Our target is a helix-turn-helix domain-containing protein from Faecalibaculum rodentium: MTPSDALKTTMERAGLSATDMARALGVSRPAVVQAMGKTHPYADSLARYLEATGYIVWAVPESLHLDAITDDAIRIDAAAGPIK

Our starting binder is a nanobody: QVQLVESGGGLVQAGGSLRLACIASGRTSSLTKMAWFRQAPGKEREFVAAIVFKVDLTYYGESVKGRFTISRDNAKNTVYLQMNRLKPEDTAVYFCAAATGQIEDYEDPSKWDFWGQGTQVTVSS

Computed backbone of the complex, before any changes:
Amino acid sequence: MTPSDALKTTMERAGLSATDMARALGVSRPAVVQAMGKTHPYADSLARYLEATGYIVWAVPESLHLDAITDDAIRIDAAAGPIK
Amino acid sequence: QVQLVESGGGLVQAGGSLRLACIASGRTSSLTKMAWFRQAPGKEREFVAAIVFKVDLTYYGESVKGRFTISRDNAKNTVYLQMNRLKPEDTAVYFCAAATGQIEDYEDPSKWDFWGQGTQVTVSS
């Protein structure tokens, strides 16, 4: 799932609108809408937005076979296209 | 498929307190939030407070901010409204509401999926 799709999905699961996110993060609503469409967000920006939805970000070794990852977990993949 | 039942209404003197409860039953697993609205005679239904279940986010109508507190019980599916420093203008039927999705405008009653029958709160001067 792309970073922006992950953010949208976690917001939907939590029932959080862009208005809710703006209030939780102390940012403008347009900033949230921009983050929801950002192809290449900075990792700390994405992590802050995901934390407002009740998710946390992990870096996990690929050699660690996590058979217990639930359907609620979201794998975030690098988005296609040029990094700006 | 969700039923909401309010309780705790009654008559109280100005400056007093009441605690309302709303119990949700049925297919409640999809609920993301609950709210209180109120309606005085001859007026439109007014937003009072809301709580978002996943991420302890609360909203308050301007006329009740600082006096009312919305909370959720540890048992879940039960939401409370603690009403302090009550005024005669708080007199209304108080309705519990619930929703399953995202809401941009919490004050719009049409955005809420399920409603209780209401409980009367009367504040005497």
């Amino acid at each position: 799932m792309t970073p922006s799709d992950a953010l949208k999905t976690t917001m939907e699961r939590a029932g959080l609108s862009a208005t809710d996110m703006a209030r939780a993060l102390g940012v403008s609503r347009p900033a949230v809408v921009q983050a929801m469409g950002k192809t290449h967000p900075y990792a700390d920006s994405l992590a802050r937005y995901l934390e407002a939805t009740g998710y946390i970000v992990w870096a996990v070794p690929e050699s660690l076979h996590l058979d217990a990852i639930t359907d609620d977990a979201i794998r975030i993949d690098a988005a296609a296209g040029p990094i700006k | 498929q969700v039923q909401l039942v309010e309780s705790g209404g009654g008559l109280v003197q100005a400056g007093g307190s009441l605690r309302l409860a709303c119990i949700a039953s049925g297919r409640t697993s999809s609920l993301t939030k609950m709210a209180w609205f109120r309606q005085a005679p001859g007026k439109e239904r007014e937003f009072v407070a809301a709580i978002v279940f996943k991420v302890d986010l609360t909203y308050y109508g301007e006329s009740v901010k600082g006096r009312f507190t919305i909370s959720r019980d540890n048992a879940k599916n039960t939401v409370y409204l603690q009403m302090n420093r009550l005024k005669p203008e708080d007199t209304a039927v108080y309705f519990c509401a619930a929703a399953t999705g995202q809401i941009e405008d919490y004050e719009d009653p049409s955005k809420w999926d399920f409603w209780g029958q209401g409980t009367q709160v009367t504040v005497s001067s």

Residues are numbered sequentially along each chain, without an antibody numbering scheme. The site centers on a short target loop, G15, L16 and S17, and its flanking helices, with R29, A52 and T53 nearby. The nanobody reaches it with all three binding loops, CDR1, CDR2 and CDR3.

All the structures and effects we discuss are computed predictions, and real binding may differ. Each variant is made from, and compared with, the best design so far, which we call the template.

## Variant 1: E107D

We begin in CDR3, shortening E107, which has no stable contact with the target. Predicted affinity is essentially unchanged. The aspartate keeps the charge and likewise finds no partner, and we stay with the starting design.

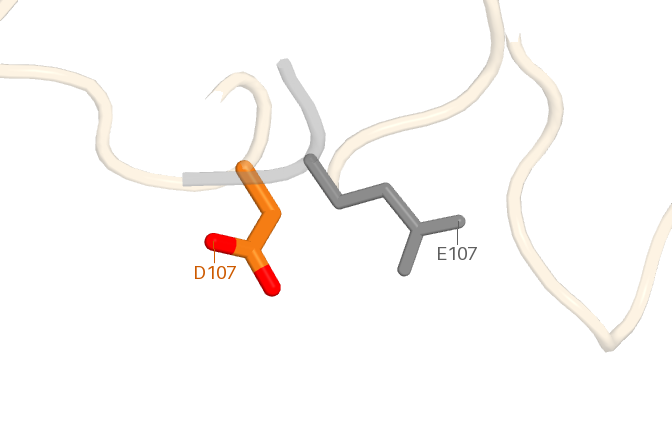
E107D, with the old side chain gray and the new one orange; target residues, blue in close-ups, are too distant to appear here. Only one of the repeated predictions is pictured each time, with dashes for its possible hydrogen bonds; only those that persist from model to model count as bonds in the text.

## Variant 2: V55P and Q102L

V55 in CDR2 rests against target L16 and T53. Q102 in CDR3 lies along target E12, G15, L16 and S17, hydrogen bonding to the L16 backbone. With proline and leucine in their places, the variant ranks worse.

P55 touches target L16 and A52, while L102 keeps only target S17, and binder I103 loses its backbone bond to that serine. Leucine's side chain cannot hydrogen bond, which may matter, though proline could share the blame.

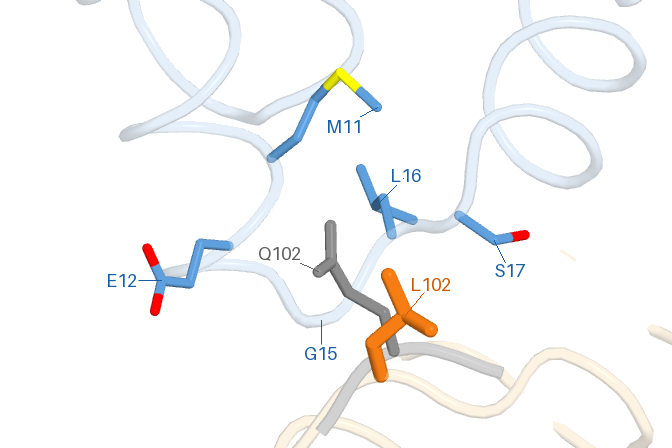
Q102L beside target M11, E12 and G15 to S17.

## Variant 3: Y59Q and Q102N

Now Q102 becomes the shorter asparagine. Glutamine replaces Y59 in CDR2, which hydrogen bonds to target D20 and leans on R23. The pair ranks about level with the template and is set aside.

Q59 bonds to target R23 instead. N102 covers less of the target loop, and two neighboring hydrogen bonds disappear, but its amide still bonds to the L16 backbone, perhaps the part that counts.

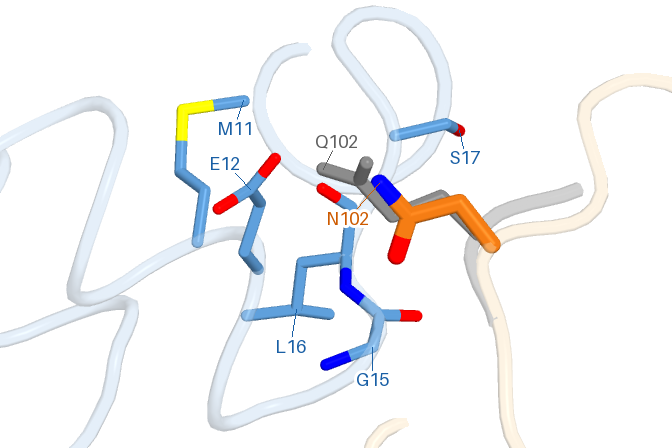
Q102N with target E12, G15, L16 and S17.

## Variant 4: K33S and E104D

K33 in CDR1 hydrogen bonds to the backbone of target G15. E104 in CDR3 touches target S17, bonds to A18 and T19, and forms a salt bridge with R29. Shortening both is expected to reduce affinity.

S33 makes no lasting contact, whereas D104 keeps the salt bridge and bonds to target S17 and T19. The missing lysine bond is a plausible cause, but it is not tested alone.

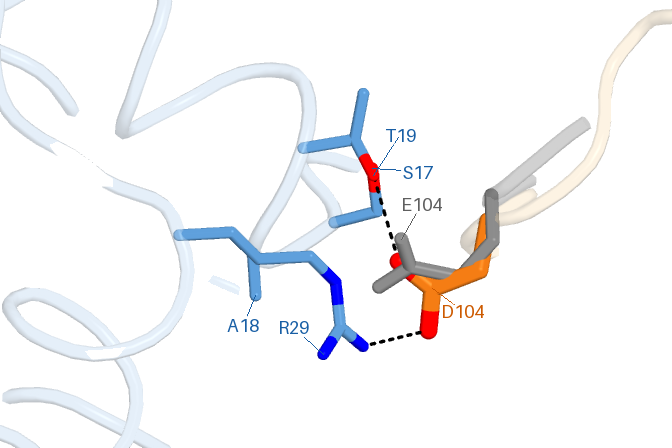
E104D among target S17, A18, T19 and R29.

## Variant 5: L57V

In CDR2, L57 sits against target D20 and R23. Valine there makes little difference to predicted affinity, so leucine stays.

V57 touches target R23 and A24. Its CDR2 neighbors gain some packing while CDR3 loses some, and these shifts may cancel.

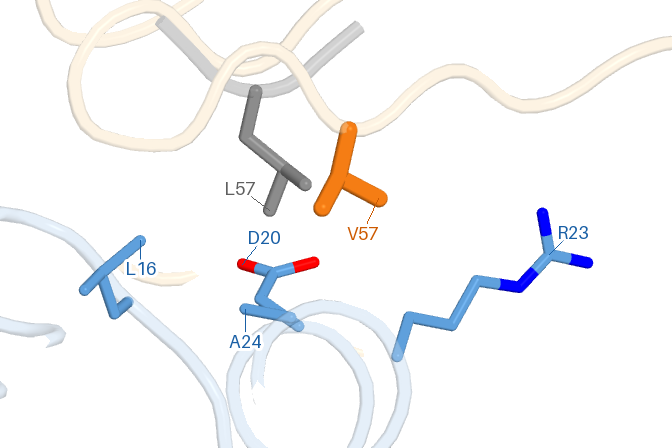
L57V facing target L16, D20, R23 and A24.

## Variant 6: L57I and Y106R

We next have isoleucine for that leucine, plus arginine for Y106, a CDR3 residue that rests on target D20 and hydrogen bonds to it. The result is computed to be neutral, and neither is kept.

I57 meets target R23 and A24, and R106 only grazes T19. Either the tyrosine's bond is dispensable, or added CDR2 packing compensates.

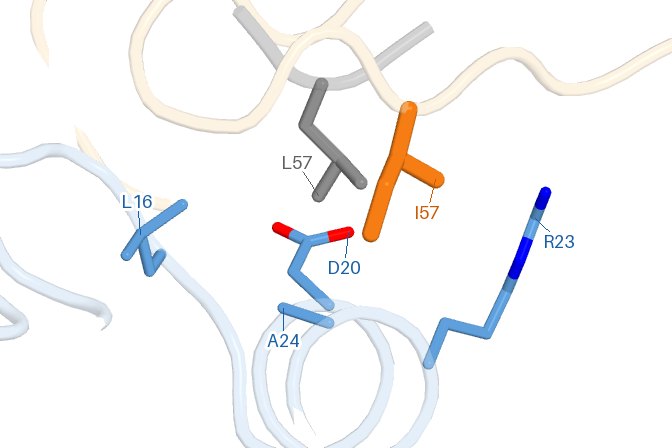
L57I near target L16, D20, R23 and A24.

## Variant 7: T58H

T58 in CDR2 hydrogen bonds through its backbone to target R23. With histidine, the nanobody is predicted to bind about as well, and the template stands. The bond survives, as we might expect when the main chain makes it.

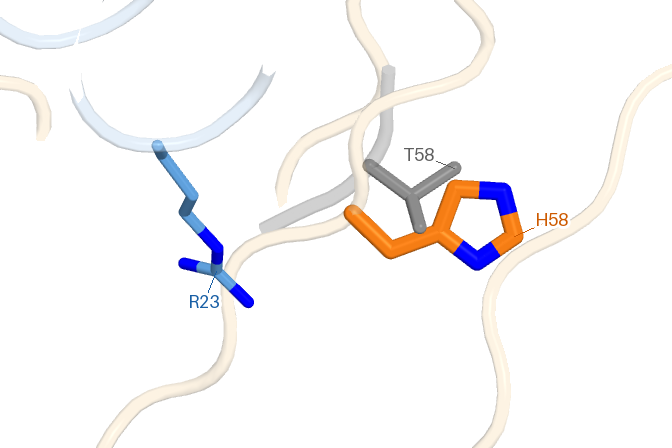
T58H next to target R23.

## Variant 8: E107D and P109L

E107D returns, accompanied by P109L. Neither original CDR3 residue has a stable target contact. Predicted affinity is higher, and this becomes our template.

The new residues make no stable contact either, so the interface does not explain the gain. Since E107D alone is neutral, P109L or the combination seems responsible, possibly through loop shape.

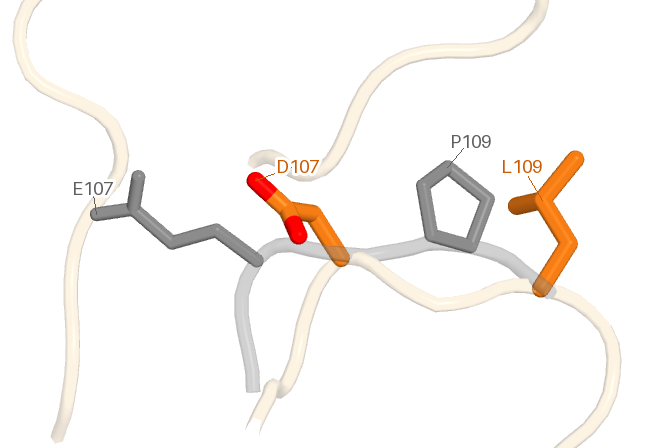
E107D and P109L, with no target residue near enough to draw.

## Variant 9: Q102H

Here histidine alone replaces Q102, the glutamine bonded to the backbone of target L16. This variant is predicted to bind far worse.

H102 still lies against target G15, L16 and S17, but the hydrogen bond and the E12 contact are gone. A rigid ring apparently cannot place a polar group where an amide can.

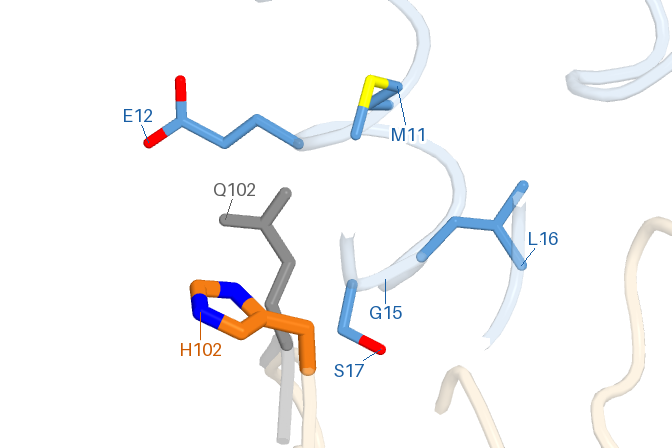
Q102H against target E12, G15, L16 and S17.

## Variant 10: K54R and I103H

K54 in CDR2 touches target A14, and the backbone of I103 in CDR3 bonds to target S17. Substituting arginine and histidine is computed to be unfavorable.

R54 adds contacts with target L16 and T53, including a hydrogen bond. However, H103 loses its backbone bond, and binder Q102 also slips off target S17. The looser hold on the loop may outweigh what arginine adds.

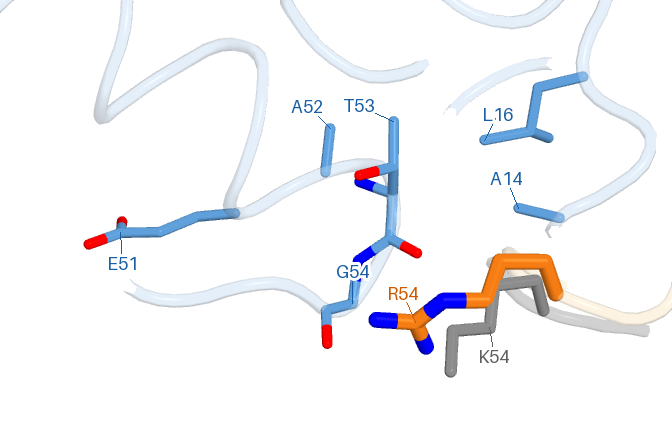
K54R with target A14, L16 and E51 to G54.

## Variant 11: L57I and Q102L

In this template, L57 touches target D20, R23 and A24, while Q102 holds the target loop as before. With isoleucine and leucine respectively, predicted affinity is lower.

I57 keeps the same partners, but L102 retains only target G15 and L16, without the hydrogen bond. That makes Q102L the likelier cause.

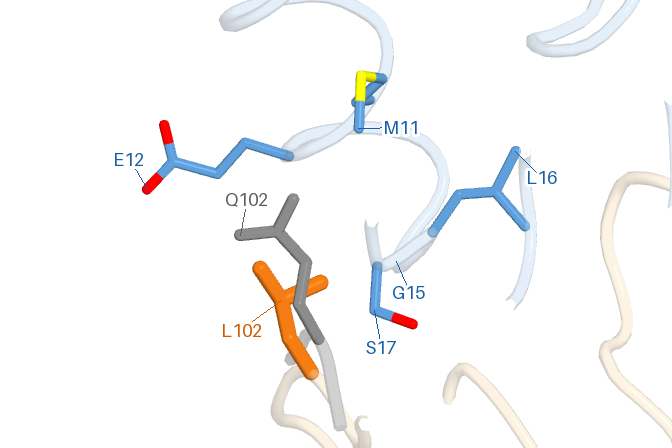
Q102L alongside target E12, G15, L16 and S17.

## Variant 12: Y59W

Tryptophan now replaces Y59, which bonds to target D20 and leans on R23. The substitution is expected to enhance affinity, and we carry it forward.

W59 preserves both interactions and also reaches target T19. The larger indole ring probably helps by covering more of the helix while still donating a hydrogen bond.

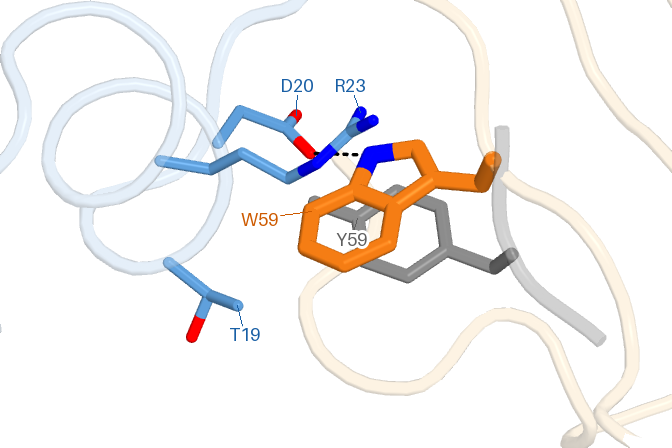
Y59W over target T19, D20 and R23.

## Variant 13: T32D and K54A

T32 in CDR1 contacts target A14 and G15, and binder K54 also touches that alanine. With aspartate and alanine, the variant ranks better and becomes the template.

D32 keeps only target G15, and A54 still meets A14, so no new contact explains the gain. Removing a flexible lysine or lowering the positive charge might help, but we cannot separate the substitutions.

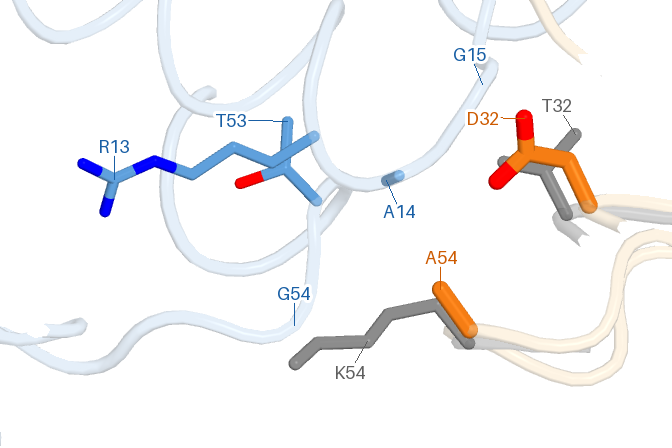
T32D and K54A near target R13, A14, G15, T53 and G54.

## Variant 14: L57F

L57, now resting on target D20 and A24, becomes phenylalanine. Predicted affinity is much lower.

The ring adds target R23, yet binder W59 loses both its contact with target T19 and its bond to D20. Since smaller aliphatic residues are tolerated at position 57, crowding of the tryptophan is a reasonable inference.

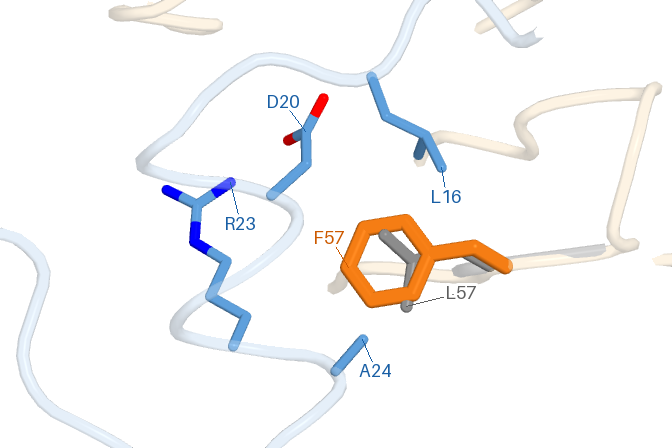
L57F against target L16, D20, R23 and A24.

## Variant 15: E104D

This time E104, which links target S17, A18, T19 and R29, is shortened on its own. The ranking hardly moves, and we retain glutamate.

D104 gives up target S17 and A18 but still bonds to T19 and pairs with R29. Either acid seems adequate, which points toward K33S as the problem in variant 4, although the template differs.

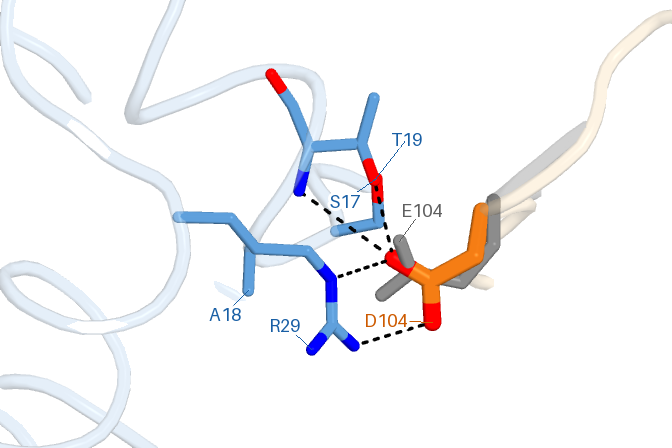
E104D beside target S17, A18, T19 and R29.

## Variant 16: G101Y and Q102M

G101 in CDR3 only brushes target G15. It becomes tyrosine, while its loop-binding neighbor Q102 becomes methionine. Together they are computed to be strongly unfavorable.

Y101 scarcely reaches target E12. M102 touches everything glutamine does but lacks the hydrogen bond, suggesting that shape alone is insufficient. Losing glycine's flexibility could also contribute.

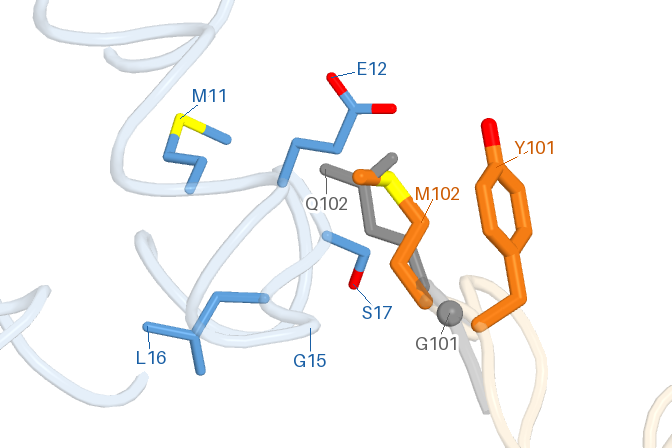
G101Y and Q102M with target M11, E12 and G15 to S17.

## Variant 17: V55A and L57I

Alanine replaces V55, which nestles against target L16 and T53, and isoleucine replaces L57 over target D20 and A24. The nanobody is predicted to bind worse.

I57 keeps its partners and adds target R23. A55 merely skims target A52, and binder V52 loses target L16, although A54 picks it up. Reduced hydrophobic packing at position 55 is the likely cost.

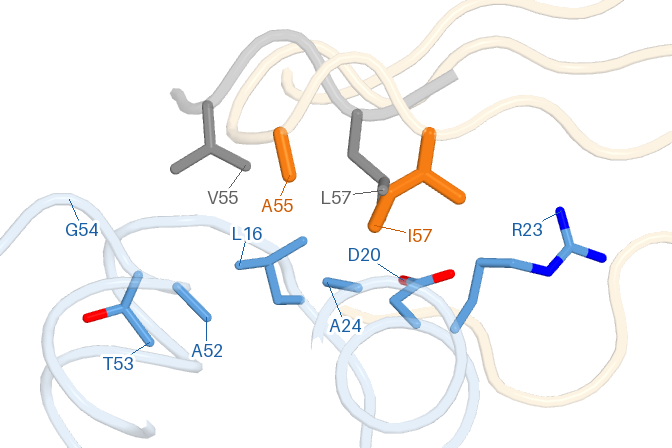
V55A and L57I among target L16, D20, R23, A24, A52 and T53.

## The resulting design

The best design is variant 13, carrying T32D, K54A, Y59W, E107D and P109L. It ranks far better than the start, with moderate confidence in its predicted interface.

Its sequence is: QVQLVESGGGLVQAGGSLRLACIASGRTSSLDKMAWFRQAPGKEREFVAAIVFAVDLTWYGESVKGRFTISRDNAKNTVYLQMNRLKPEDTAVYFCAAATGQIEDYDDLSKWDFWGQGTQVTVSS

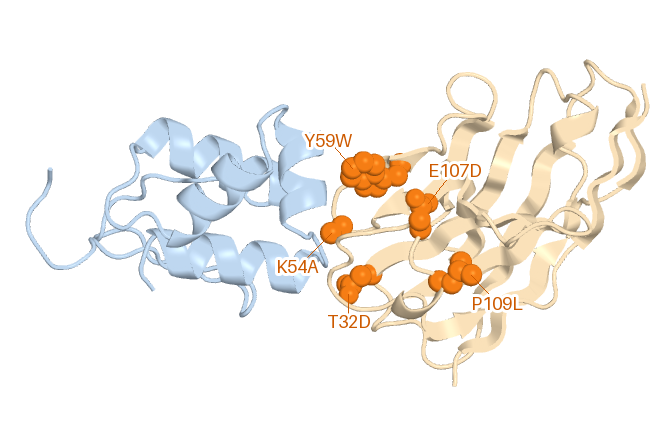
The final complex, with the target pale blue, the binder pale orange and side chains that differ from the start as orange spheres.

So what does this target want? Along its loop, the predictions favor hydrogen bonds: an amide at binder position 102 reaching the backbone of target L16, probably supported by binder K33 and the I103 backbone. An acid of either length at position 104 suits target T19 and R29.

In CDR2, they favor tryptophan at 59 to cover target T19 and R23 while bonding to D20, a modest aliphatic residue at 57, and probably valine at 55 against target L16. They also favor D32 with A54, and D107 with L109, as pairs whose benefit the contacts leave unexplained.

The predictions argue against phenylalanine at 57, against side chains at 102 that give up the hydrogen bond and, less certainly, against trimming K33 or V55. Extra contacts tend not to be rewarded when they come at the expense of existing hydrogen bonds.